The target was Cys-tRNA(Pro)/Cys-tRNA(Cys) deacylase, or a domain of it: MLRKHQVSFEEHPYPYEEHGGTSVSARELGVPEHAVVKTLVMQDEAARPMIVLMHGDCKVSTKNLARSIGCKSVEPCKPEVAQRHSGYLIGGTSPFSTRKAMPVYVEQSILDLPRIYINGGRRGFLVSLAPQVLIDLLKAKPVQCALQD

The starting design was a 65-residue minibinder: SPLLLFFLLVLRALRRMTEEEMRRALRRFFSRYRRSGSERSRQMYKAFVRAYMEVVEERRRRRRR

Predicted starting complex, target first:
């Protein structure tokens, strides 16, 4: 998807750790975890799937997300459900070229970063790119749903 | 310009910080932006993150040698 649309990006392989999350990829790449973007497959009250893009060091406020998109509730998909919707393994979920087309929501402050690091579609593989690509290619809708721990 | 001065001062300050100190500072700027929502706080957050990523890249280059 990225090469087909002539998007400028860089590839960043790293040693994958099971259950390591974005803190491991941030450490291995030597970049701030705030700039590492996790790709979450979530669902609304009618089990309609969506992608939520969030800073690695933040959680999703499901209350604020539901309010922003106009649904009653949102929750994470179970791992096997997420894999079926996205077509990727857990830990390798990318918002690009998913098996099912899903609406994409992005935490608004991600768009203010100079560069983001996001999974390229397999475990141990990030790509870095300008956050505007999320808007241009994915038609991502900005939302304010970040929670800092 | 005031924003450029802020960026340069932040850059100088971050070069003297540990990674944990930098993460704490980022959390403060992000929190202020989230609470305020003002364009000024957004621009300060953007400048801070740009400086932070510059310092991180500088440190990466040194480690590769």
């Amino acid at each position: 998807m990225l090469r087909k649309h002539q998007v400028s990006f860089e590839e960043h392989p790293y040693p994958y750790e099971e259950h390591g999350g974005t803190s491991v990829s941030a450490r291995e790449l030597g970049v701030p975890e705030h700039a590492v973007v996790k790709t979450l497959v979530m669902q609304d009250e009618a089990a309609r799937p969506m992608i939520v893009l969030m800073h690695g060091d933040c959680k999703v406020s499901t209350k604020n997300l539901a309010r922003s998109i106009g649904c009653k509730s949102v929750e994470p998909c179970k791992p096997e459900v997420a894999q079926r919707h996205s077509g990727y393994l857990i830990g390798g979920t990318s918002p690009f070229s998913t098996r099912k087309a899903m609406p994409v929501y992005v935490e608004q402050s991600i768009l203010d970063l100079p560069r983001i690091y996001i999974n390229g579609g397999r475990r141990g593989f990030l790509v870095s790119l300008a956050p505007q690509v999320l808007i241009d290619l994915l038609k991502a809708k900005p939302v304010q749903c970040a929670l800092q721990d | 310009s005031p924003l450029l001065l802020f960026f340069l001062l932040v850059l100088r300050a971050l070069r003297r910080m540990t990674e944990e100190e930098m993460r704490r500072a980022l959390r403060r700027f992000f929190s202020r932006y989230r609470r305020s929502g003002s364009e000024r706080s957004r621009q300060m957050y953007k400048a801070f993150v740009r400086a932070y990523m510059e310092v991180v890249e500088e440190r990466r280059r040194r480690r590769r040698r």

The site centred on the target's helical His34, Ser109 and Asp112, flanked by loops carrying Gly30 to Pro32, Asp57 and Cys58, Leu113 to Arg115, and Ala146 and Gln148. The binder laid its second helix against this surface with Leu26, Arg27, Phe30, Tyr33 and Arg34, and its third with a stripe running from Arg42 to Arg60. All structures and binding outcomes here were predictions, with no experimental measurements behind them. Each round mutated the running best, initially the starting design.

Judged against the running best, Leu26→Glu + Arg42→Lys conferred greatly diminished predicted binding. On the second helix, Glu26 kept leucine's contact with the target's His34 and added a hydrogen bond, but brought a negative charge near the target's Asp57. On the third, Lys42 only grazed the target's Asp112, where arginine had made a salt bridge. Either the repulsion or the lost bridge could have been responsible.

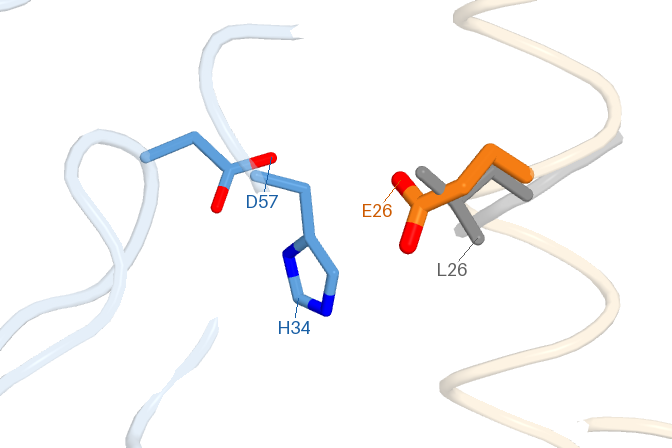
Leu26→Glu beside the target's His34 and Asp57, with the old side chain in gray, the new one in orange and target residues in blue. The close-ups each come from a single predicted structure, whose polar contacts are dashed; a bond that most other predictions lack is treated as absent in the text.

With Tyr45→Phe applied, binding was predicted to be sharply reduced. The binder's Tyr45 had rested against the target's His34, Ser109 and Asp112 and hydrogen-bonded to His34, whereas the variant could not be placed reliably. Phenylalanine lacks only the hydroxyl, so that hydrogen bond was probably an anchor.

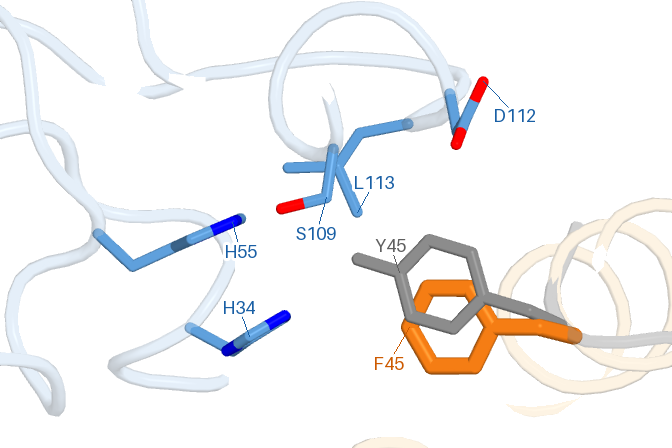
Tyr45→Phe with the target's His34, Ser109 and Asp112.

The modelled grip of the Arg27→Lys + Val56→Ile variant neither tightened nor loosened appreciably. Lys27 retained the backbone hydrogen bond with the target's Gln148, and Ile56, far along the third helix, touched the target's Pro32 just as valine had. The running best stood.

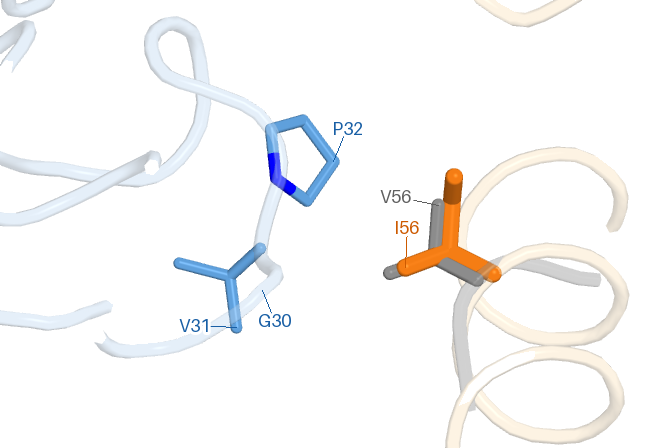
Val56→Ile near the target's Gly30, Val31 and Pro32.

According to the prediction, Tyr45→Phe + Tyr52→Met made the binder far worse at holding the target. Tyr52 had leaned on the target's Pro32, but no trustworthy pose emerged to show what methionine did there. Removing the Tyr45 hydroxyl had already done comparable damage alone, so this said little about position 52.

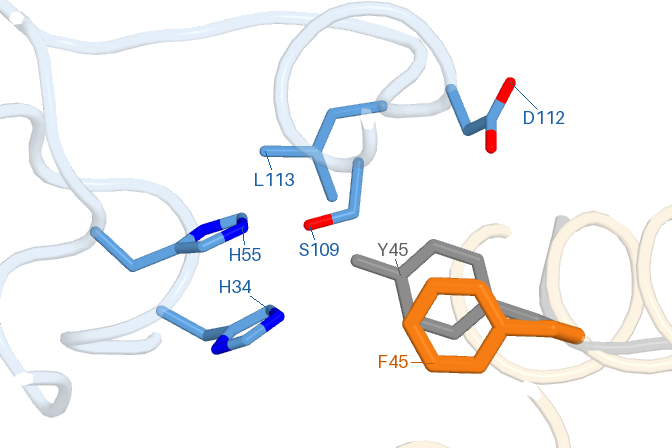
Tyr45→Phe amid the target's His34, His55, Ser109, Asp112 and Leu113.

Val49→His was worth a look, because it severely impaired predicted binding. Valine, midway along the third helix, had nestled against the target's Leu113, and with histidine the binding mode became uncertain. A larger, polar ring presumably fitted poorly into this hydrophobic spot.

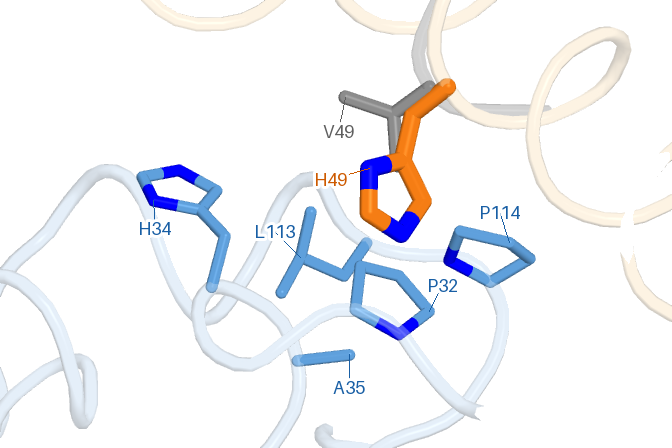
Val49→His among the target's Pro32, His34, Ala35, Leu113 and Pro114.

Glu21→Gln made predicted binding essentially no different. Neither side chain, early in the second helix, made lasting contact with the target, so the lost charge apparently mattered little. The binder's Arg60 picked up a hydrogen bond to the backbone of the target's Leu29, without evident benefit, and the mutation was not kept.

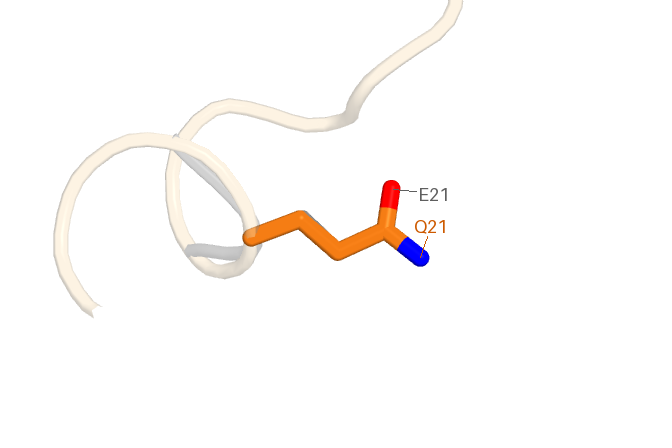
Glu21→Gln, with no target residue close enough to be drawn.

Set against the running best, Met53→Phe conferred diminished binding in the model. Both residues reached from the third helix to the target's Pro32, Ala35, Pro114 and Arg115, so the contacts did not explain the loss. A flexible methionine may simply have fitted between those loops more comfortably than a rigid ring.

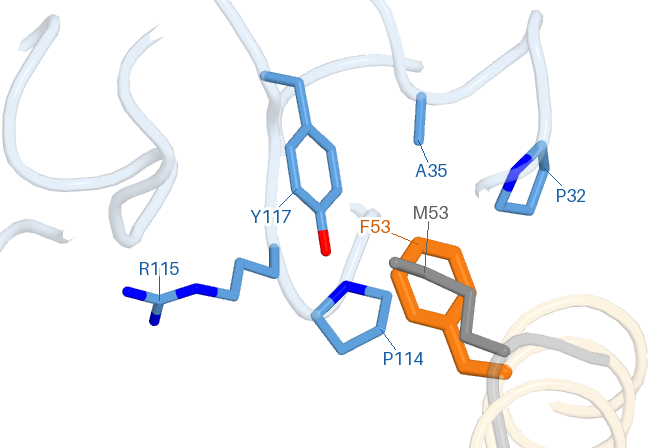
Met53→Phe with the target's Pro32, Ala35, Pro114 and Arg115.

With Leu26→Tyr + Arg60→Lys applied, computed binding fell steeply. Tyr26 stayed against the target's His34 and gained a hydrogen bond to Asp57. Lys60, near the end of the third helix, kept arginine's contact with the target's Gly30 and bonded to the Leu29 backbone. These apparent gains did not account for the drop, and neither mutation could be singled out.

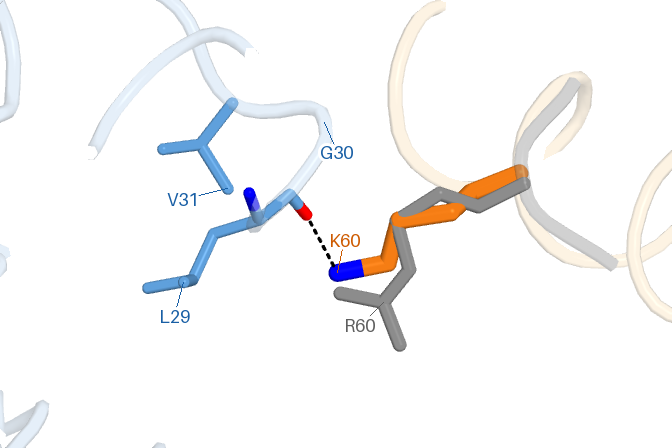
Arg60→Lys beside the target's Leu29, Gly30 and Val31.

The predicted grip of the Tyr45→Phe + Arg64→Gly variant loosened drastically, and its position on the target was unresolved. Arg64, in the binder's tail, had had no stable partner on the target. Glycine can fray a helix, but losing the Tyr45 hydrogen bond to the target's His34 was explanation enough.

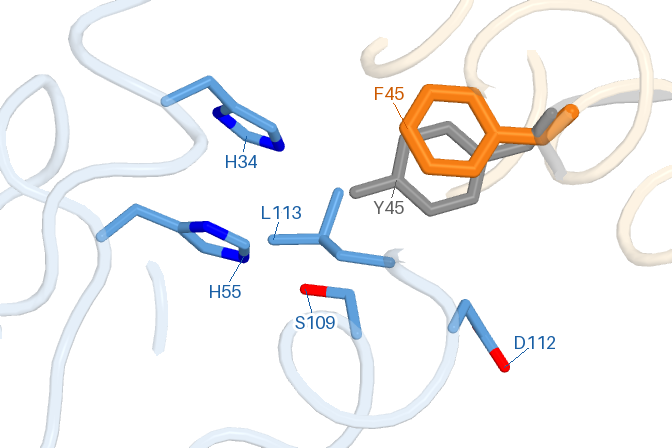
Tyr45→Phe near the target's His34, Ser109, Asp112 and Leu113.

According to the prediction, Tyr52→Glu left the binder no better or worse at holding the target. Glutamate still lay against the target's Pro32, perhaps through its methylene groups, so this contact did not seem to need an aromatic ring. Tyrosine remained in the running best.

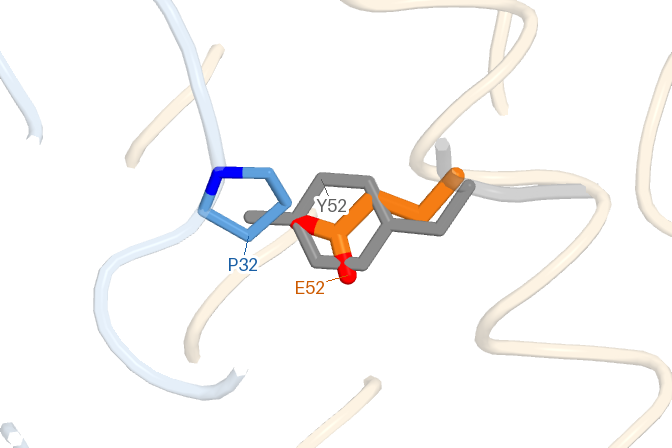
Tyr52→Glu next to the target's Pro32.

Phe30→Ile + Tyr52→Trp deserved a look, because it badly impaired modelled binding, leaving no dependable pose. From the second helix, Phe30 had spanned the target's His34, Cys58, Ser109, Ala146 and Gln148, a recess that a short, branched isoleucine might fill poorly. Tryptophan's bulk beside the target's Pro32 could also have contributed.

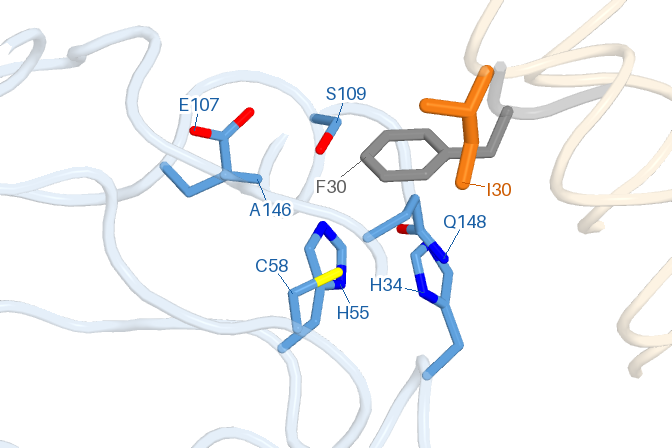
Phe30→Ile among the target's His34, Cys58, Ser109, Ala146 and Gln148.

Val56→Met made predicted binding stronger, and the variant became the running best. Where valine had reached only the target's Pro32, methionine extended along Gly30, Val31 and Pro32. The binder's Arg60 also gained a hydrogen bond to the Gly30 backbone, and its Tyr45 now touched the target's Leu113. The longer side chain plausibly seated this end of the helix better against the loop.

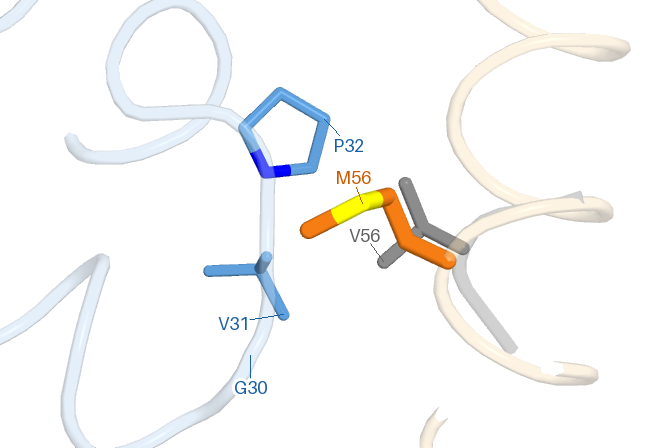
Val56→Met along the target's Gly30, Val31 and Pro32.

Judged against the new running best, Tyr33→Ser conferred no real change in predicted binding. Tyrosine had hydrogen-bonded from the second helix to the target's Asp112, while serine made no persistent contact. That bond looked dispensable, perhaps because the binder's Arg42 also engaged Asp112. The mutation was not carried forward.

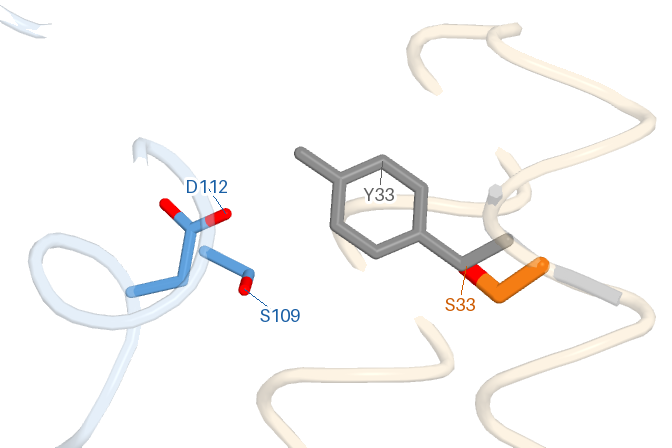
Tyr33→Ser near the target's Ser109 and Asp112.

With Leu26→Val + Phe30→His applied, binding was predicted to be enhanced, and both joined Met56 in the running best. Val26 preserved the contact with the target's His34. His30 also lay against His34, and traded phenylalanine's contacts with the target's Cys58, Ala146 and Gln148 for a hydrogen bond to Ser109. The binder's Tyr33 now settled onto Ser109 and Asp112. A flat, polar ring may have suited this partly polar recess, though the credit belonged to the pair.

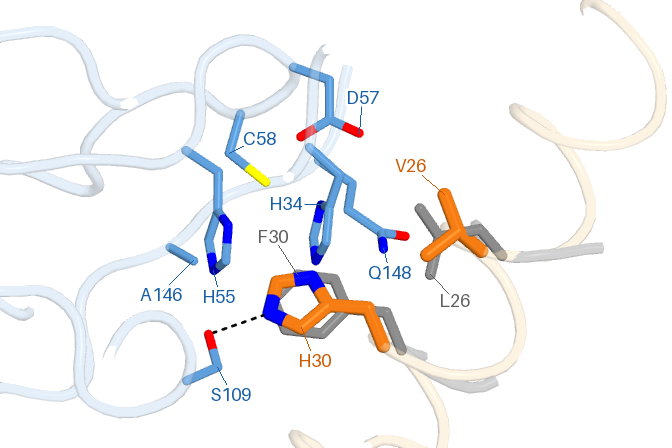
Phe30→His and Leu26→Val with the target's His34, Asp57, Cys58 and Ser109.

The computed grip of the Arg23→Asn variant loosened. Arg23, on the second helix, had held no steady contact, and asparagine merely brushed the target's Glu33. Farther off, the binder's Met53 lost the target's Ala35, and Met56 lost Val31 and Pro32, although Val49 gained Pro114. This suggested a shift in seating, whose cause the local contacts did not reveal.

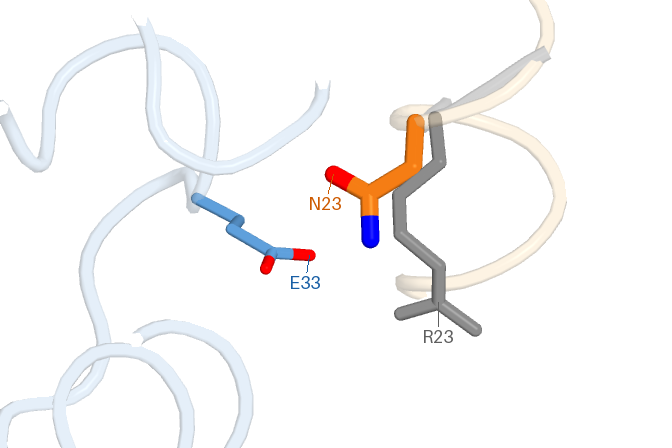
Arg23→Asn beside the target's Glu33.

According to the prediction, Arg27→Lys + Met56→Leu made the binder about as good as before at holding the target. Lys27 kept the backbone hydrogen bond with the target's Gln148 and also rested against that residue, while Leu56 covered Gly30, Val31 and Pro32 as methionine had. The binder's Met53 slipped off the target's Ala35 and Arg115, and its Arg50 gained Pro114. The running best was unchanged.

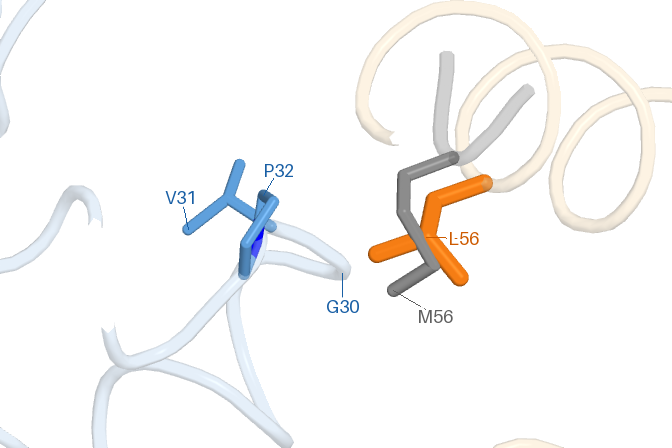
Met56→Leu along the target's Gly30, Val31 and Pro32.

Met53→Ile + Arg60→Leu merited a look, because it impaired predicted binding. Ile53 kept the target's Pro32 and Pro114 but no longer reached Ala35 or Arg115. Leu60 still touched the target's Gly30, but its side chain could not make arginine's hydrogen bond to that backbone. Either loss might have mattered.

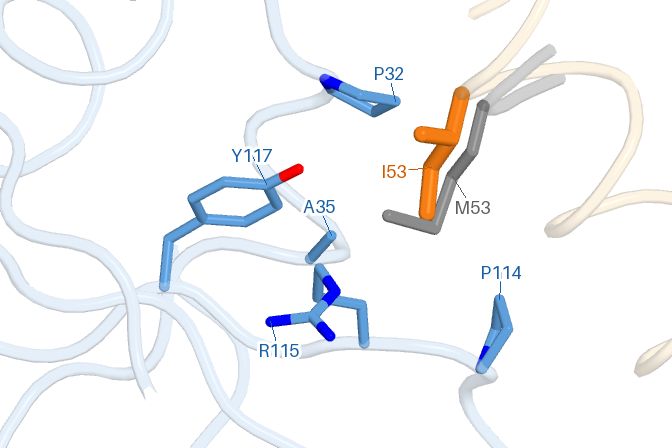
Met53→Ile with the target's Pro32, Ala35, Pro114 and Arg115.

Met56→Thr made modelled binding weaker. Threonine still touched the target's Gly30, Val31 and Pro32, while the binder's Arg60 moved its hydrogen bond from the Gly30 backbone to that of Leu29. Like valine and isoleucine, threonine branches close to the backbone, and probably covered this loop less snugly than methionine or leucine.

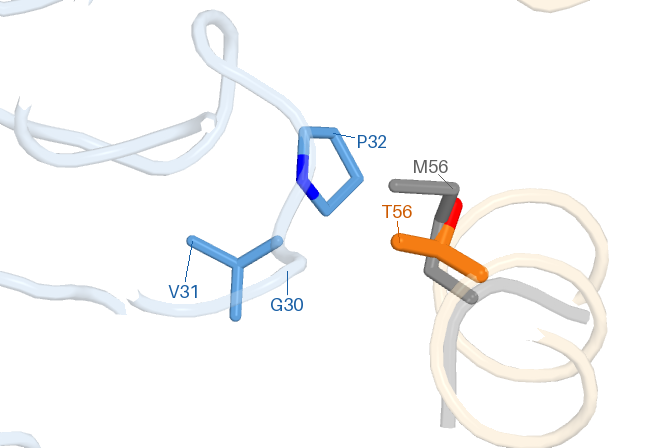
Met56→Thr against the target's Gly30, Val31 and Pro32.

The best design overall carried Leu26→Val + Phe30→His + Val56→Met, with a confidently modelled interface and far better predicted binding than the start: SPLLLFFLLVLRALRRMTEEEMRRAVRRFHSRYRRSGSERSRQMYKAFVRAYMEVMEERRRRRRR

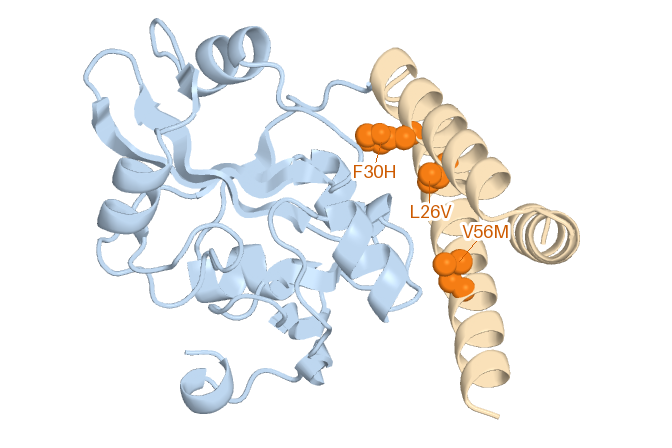
The final complex, with the target in pale blue, the binder in pale orange and the side chains differing from the start as orange spheres.

Taken together, the predictions favored a binder that surrounded the target's His34, Ser109 and Asp112. Tyrosine at binder position 45 was the clearest requirement, apparently for its hydrogen bond to His34. His30, bonded to Ser109, was favored together with a small hydrophobic Val26, and Arg42 supplied a salt bridge to Asp112. Along the loops, the models preferred a compact nonpolar Val49 against the target's Leu113, a flexible Met53 between Pro32 and Pro114, and methionine or perhaps leucine at 56 over Gly30 to Pro32, with Arg60 bonding to the backbone there. Binder positions 21, 27, 33 and 52 tolerated glutamine, lysine, serine and glutamate respectively.

The predictions argued against Phe45, His49, Phe53, Thr56 and Asn23 in the binder. They also disfavored, though only in paired mutations, glutamate or tyrosine at 26, isoleucine at 30 or 53, tryptophan at 52, and replacing Arg42 or Arg60.